The binder covers a patch made of an alanine-rich helix, a neighbouring strand and loops bearing several arginines. This surface belongs to ribosomal RNA large subunit methyltransferase H from Acidobacteriaceae.

Target sequence: MQFCRSTMEILLATIRPRRSAASEPDAQLLQRYIQRSSRYVPCEQREFSSEAALFAHLDRPARRTTPYLILTDSRGKQMSSEEFASTLGGVQDSGVQQVVMAIGPADGWSPEALRRASLTVAFGRITLPHELAAVVASEQIYRALTIRAGHPYHHGH

Starting minibinder, 91 residues: GDLELYMFEGVVVVFYEDGDIKIEAYFEKDDIMAYVNDSLVFAYDDEEGIKEIYGSDEIMEILREFIDEHEDEILELARKNGIDIDLDLIR

Predicted complex (target, then binder):
Amino acid sequence: MQFCRSTMEILLATIRPRRSAASEPDAQLLQRYIQRSSRYVPCEQREFSSEAALFAHLDRPARRTTPYLILTDSRGKQMSSEEFASTLGGVQDSGVQQVVMAIGPADGWSPEALRRASLTVAFGRITLPHELAAVVASEQIYRALTIRAGHPYHHGH
Amino acid sequence: GDLELYMFEGVVVVFYEDGDIKIEAYFEKDDIMAYVNDSLVFAYDDEEGIKEIYGSDEIMEILREFIDEHEDEILELARKNGIDIDLDLIR
Repeated sequence: MQFCRSTMEILLATIRPRRSAASEPDAQLLQRYIQRSSRYVPCEQREFSSEAALFAHLDRPARRTTPYLILTDSRGKQMSSEEFASTLGGVQDSGVQQVVMAIGPADGWSPEALRRASLTVAFGRITLPHELAAVVASEQIYRALTIRAGHPYHHGH
Repeated sequence: GDLELYMFEGVVVVFYEDGDIKIEAYFEKDDIMAYVNDSLVFAYDDEEGIKEIYGSDEIMEILREFIDEHEDEILELARKNGIDIDLDLIR
């Protein structure tokens, strides 16, 4: 079969910063990658007020499936773009209906959140502002989808 | 429509669906976030004192009518769990 029976969807989750909203250029760039990713799989970005609000969303009692949860955290696994694409592809091929990738709050994830993660990833050893980390995450999601589809984006960048 | 109302770790959570309208709302001690048809339409941050309305007048009226209709249920759940919610912030 050339196509998966069910379509995997991706939610990029961010925790709302206390002091400021994302700058307009960062929000525009993030949405550009979300829109591009939507050509391959349903993909959206969603802001939450807290870790608790995110997990309240994920733990909706009427929910019939458990999402594959990826958390960003400086202690997470550093992956190449090819490794990330391979991981996301494997999750898709396994029949997972939803992937949630969540950008860590400024104070880091709770031990409970980390235990719930299917995967914890780091964007290297540097520190990024939350807004920029979200842009990076959106770009890497798009890049992974293009690698999997054979689109030349990854080779030209 | 189908109303789902519950508490999760200090967050009162609302899911509502009726025809083409979906409402999600999250009420915490100091924060409110509300979505209509998956778009953020209202946010309140008590610590910063910031109230943000993203929804059109029509969308906000839909949200306010929903709140008026289900106010007692939302406040009762919040009260049982020790959370004081000010729904007038949305009105």

All structures and binding outcomes here are computed predictions, with nothing measured experimentally. Every edit is to the binder, and each mutant is compared with its parent, the best design so far.

## Mutant 1: D31S

Problem: Tell me if D31S compromises binding.

Solution: It doesn't; predicted binding strengthens. On strand 4, D31 rests against target S49, which the smaller serine only grazes. Binder V11 gains contact with target A53 and A56, so removing bulk or charge may let the sheet settle against the helix. D31S is carried forward.

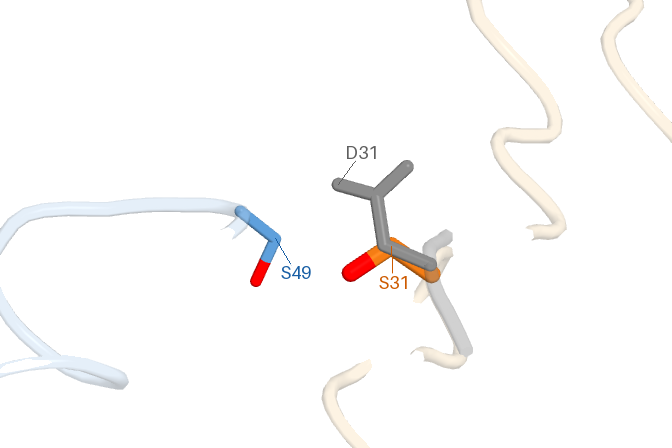
D31S beside target S49, with the old side chain gray, the new one orange and the target blue. Only one of the repeated predictions is pictured each time, with dashes for its possible hydrogen bonds; the text counts only contacts that most of the models share.

## Mutant 2: E9Y

Problem: Would E9Y disrupt binding to the target?

Solution: Yes, predicted binding weakens. At this loop position, glutamate and tyrosine alike only brush target A52, so the contacts do not explain the loss. The parent stays.

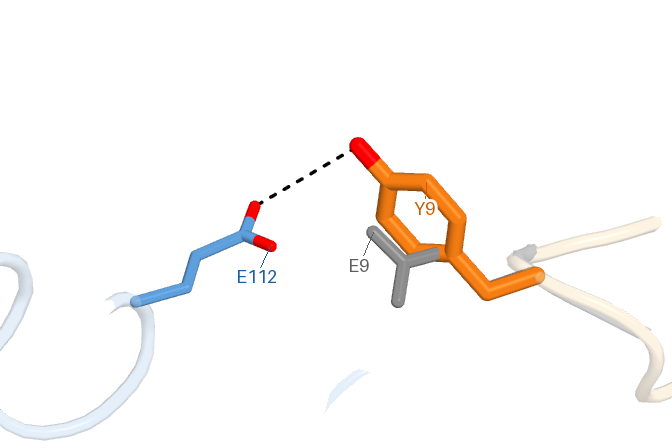
E9Y shown with target E112.

## Mutant 3: Y6V

Problem: If Y6V were made, would binding suffer?

Solution: Yes, it is predicted to suffer badly. On strand 1, Y6 hydrogen-bonds to the backbone of target A56 and lies against R60 and P61. With valine, the binder cannot be placed reliably. A short, branched side chain probably cannot span what the ring covers. Y6 stays.

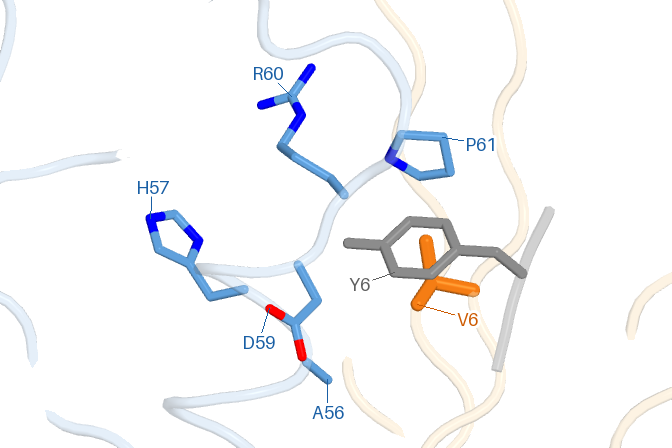
Y6V shown with target A56, H57, D59, R60 and P61.

## Mutant 4: F8Y and D45N

Problem: What is your best estimate: do F8Y and D45N together strengthen, weaken or preserve binding?

Solution: They strengthen it, by this prediction. On strand 1, Y8 keeps the phenylalanine's contacts with target F55, A56 and D59. On strand 5, D45 has no stable partner, whereas N45 leans on target R18 and hydrogen-bonds to its backbone. Binder D30 and E47 also engage that arginine, and binder M33 meets target R16. A better hold on this loop may explain the gain, but neither edit can be credited alone. Both are carried forward.

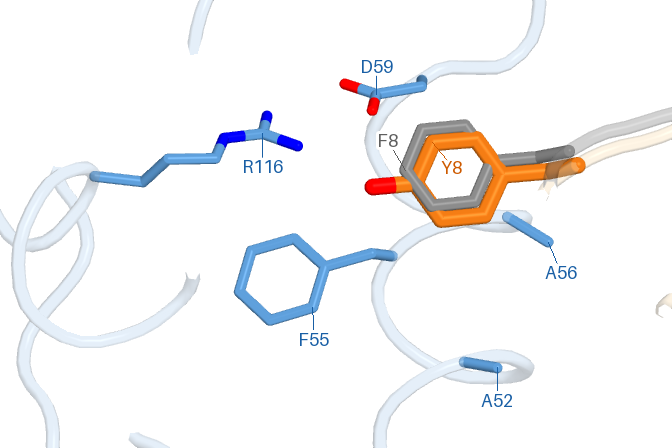
F8Y shown with target A52, F55, A56, D59 and R116.

## Mutant 5: F15D

Problem: Explain what F15D does to binding.

Solution: It impairs predicted binding. On strand 2, F15 lies against target R60, and aspartate replaces that packing with a salt bridge. Meanwhile binder E4 loses its own packing and salt bridge with R60, plus its hydrogen bond to the target's A62 backbone. The new charge pair seems to displace an existing one while costing a ring. The edit is dropped.

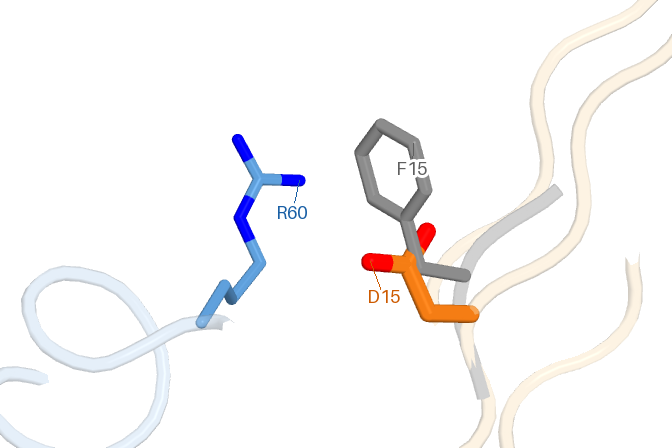
F15D shown with target R60.

## Mutant 6: N45Q

Problem: Tell me if N45Q compromises binding.

Solution: Yes, predicted binding is severely compromised. The parent's N45 touches target R18 and bonds to its backbone, while the mutant has no dependable bound arrangement. Glutamine offers the same amide one carbon farther out, which suggests that reach matters here. N45 stays.

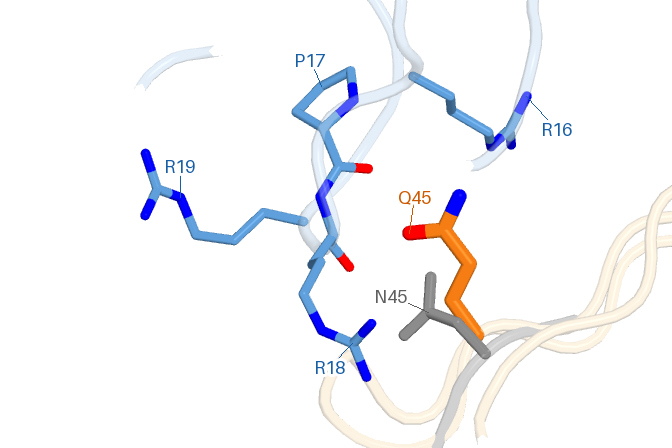
N45Q laid onto the parent's pose, with target R16, P17, R18 and R19.

## Mutant 7: D30E

Problem: Would D30E disrupt binding?

Solution: Yes, modelled binding is weaker. The binder's loop residue D30 forms a salt bridge with target R18, but glutamate finds no lasting contact. Charge is unchanged, so the longer chain probably misplaces the carboxylate. The parent stays.

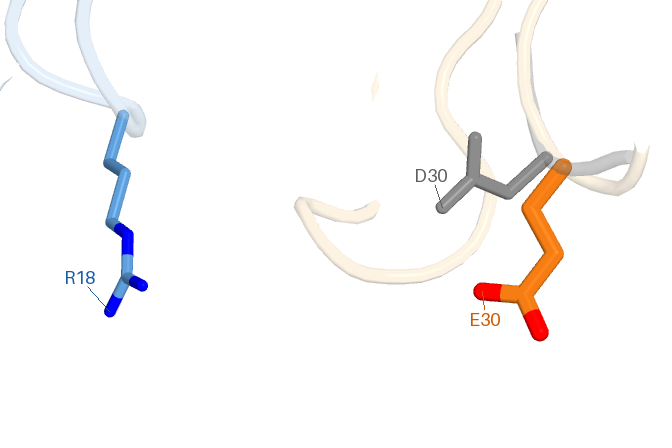
D30E shown with target R18.

## Mutant 8: D38N

Problem: If D38N were made, would binding suffer?

Solution: No, it is expected to hold about steady. The binder's loop residue D38 pairs with target R46 but also sits near the negative target E44. Neutral asparagine hardly meets either, so losing an attraction and a repulsion may roughly cancel. The edit is not kept.

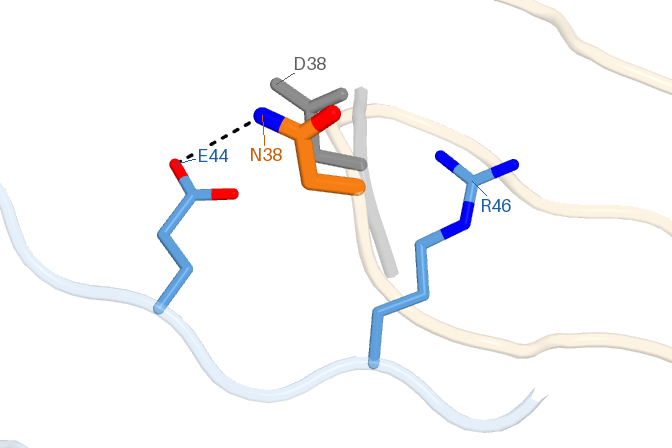
D38N shown with target E44 and R46.

## Mutant 9: Y6E

Problem: Could you estimate whether Y6E strengthens, weakens or preserves binding?

Solution: It weakens it greatly, by this prediction. Glutamate still touches target P61 but gives up the tyrosine's contacts with A56 and R60. Binder E4 also lets go of target R60 and A62, although binder E24 gains a salt bridge to R60. As with valine, the missing ring is the likely cause. Y6 stays.

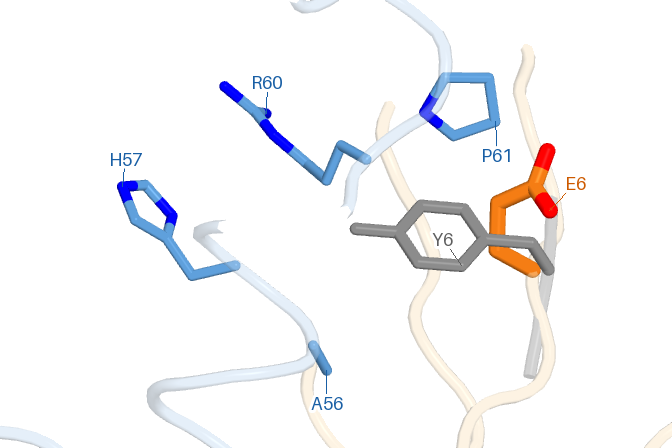
Y6E shown with target A56, H57, R60 and P61.

## Mutant 10: E48L

Problem: Explain what E48L does to binding.

Solution: It sharply impairs computed binding. The binder's loop residue E48 lies along target R18 and R19 and hydrogen-bonds to the S20 backbone. Leucine's side chain cannot make that bond, and the binder adopts a different pose, with L48 against target E131. The polar contact may help fix the binder's position. The edit is dropped.

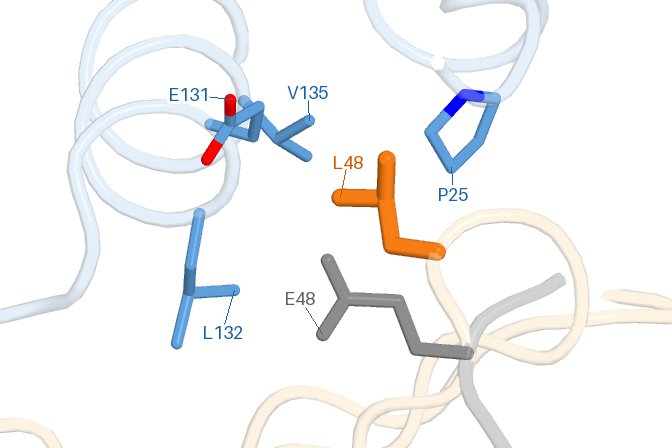
E48L with the parent laid onto the new pose, showing target P25, E131, L132 and V135.

## Mutant 11: Y6W

Problem: Tell me if Y6W compromises binding.

Solution: It doesn't; it strengthens predicted binding. Tryptophan keeps the hydrogen bond to the target's A56 backbone and the packing against A56, R60 and P61. Binder Y8 gains target A52, though binder E4 and M33 shed some contacts. Unlike valine and glutamate, both tyrosine and tryptophan combine a ring with a hydrogen-bond donor, and the broader indole may cover this surface better. Y6W is carried forward.

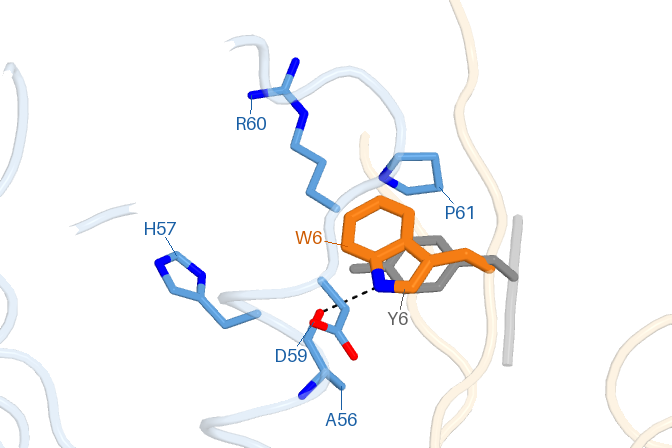
Y6W shown with target A56, H57, D59, R60 and P61.

## Mutant 12: E47D

Problem: Would E47D in the binder disrupt binding?

Solution: No, predicted binding looks essentially undisturbed. The shorter loop residue no longer packs against target R18 but keeps the salt bridge, suggesting that charge matters more than length here. The parent retains E47.

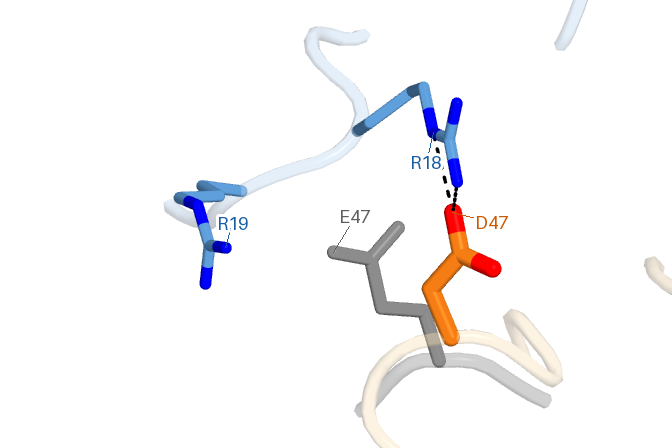
Binder edit E47D shown with target R18 and R19.

## Mutant 13: V11M

Problem: If V11M were made, would binding suffer?

Solution: Yes, heavily, according to the prediction. On strand 2, V11 sits against target A52, A53 and A56. Methionine loses A56, and binder W6 loses both its packing and its hydrogen bond there. Alanines make a flat helix face, and the longer side chain probably props the sheet away from it. V11 stays.

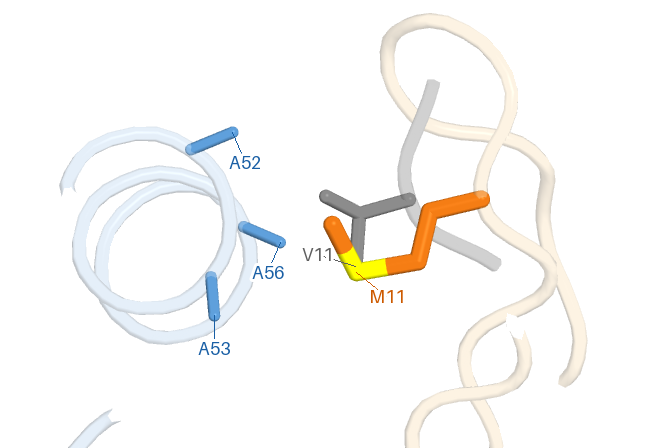
V11M shown with target A52, A53 and A56.

## Mutant 14: Y35W

Problem: What is your best estimate: does Y35W strengthen, weaken or preserve binding?

Solution: It weakens it, by this computed estimate. On strand 4, Y35 rests on target R46 and hydrogen-bonds to the backbone of target E47. Tryptophan keeps the packing but loses the bond, and binder D38 loses its salt bridge to R46. The position of tyrosine's hydroxyl appears to matter. The edit is dropped.

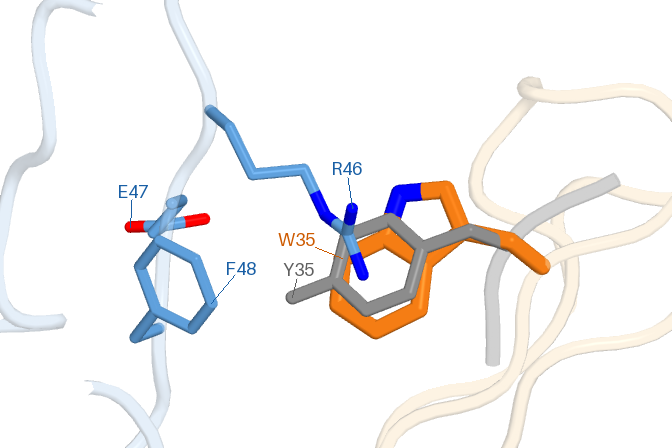
Y35W shown with target R46, E47 and F48.

## Mutant 15: Y35N and D46E

Problem: Explain what Y35N and D46E together do to binding.

Solution: They impair predicted binding. N35 only skims target R46 and lacks the bond to target E47, while binder loop position 46 has no steady partner before or after. Binder E47 also releases target R18. Losing the tyrosine is a plausible cause, but the effects of the two edits cannot be separated. Neither is kept.

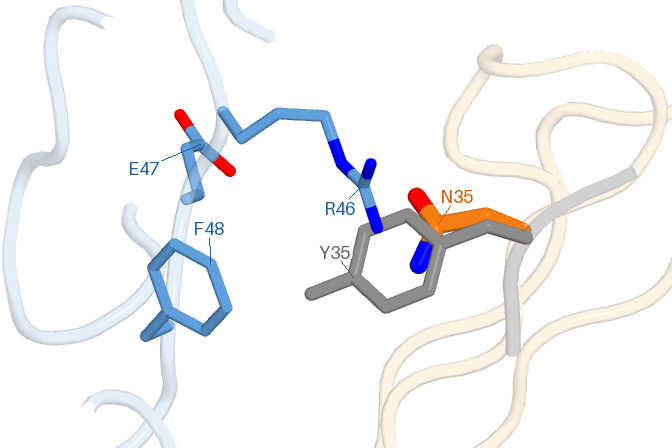
Y35N shown with target R46, E47 and F48.

## What this target wants

The best design is mutant 11, which carries Y6W, F8Y, D31S and D45N. It is predicted to bind far better than the start, with a confidently modelled interface.

Final sequence: GDLELWMYEGVVVVFYEDGDIKIEAYFEKDSIMAYVNDSLVFAYNDEEGIKEIYGSDEIMEILREFIDEHEDEILELARKNGIDIDLDLIR

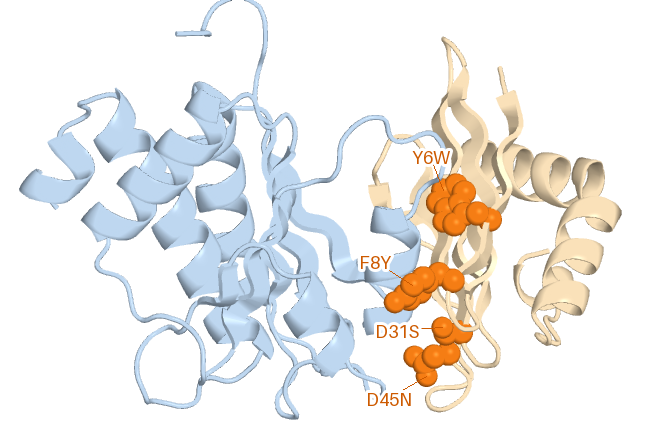
The whole final complex, with the target pale blue, the binder pale orange and the side chains that differ from the start as orange spheres.

Along the target's helix and the following loop, the predictions favor an aromatic hydrogen-bond donor at binder position 6, with tryptophan the best tried. They also favor a compact valine at 11 against the alanines and phenylalanine at 15 against target R60. A ring at binder position 8 covers more of the helix.

At the target's strand, they favor tyrosine at binder position 35, which supplies both packing and a backbone hydrogen bond.

Around the target's R18 loop, they favor polar binder residues of particular reach: aspartate at 30, glutamate at 48 and either acid at 47. Asparagine is preferred to glutamine at 45, although its direct contact is not evident in the final complex. Near target S49, serine is preferred to aspartate at binder position 31.

The predictions argue against trading interface rings for small or acidic side chains, lengthening binder residues 11, 30 or 45, and putting leucine in place of binder E48.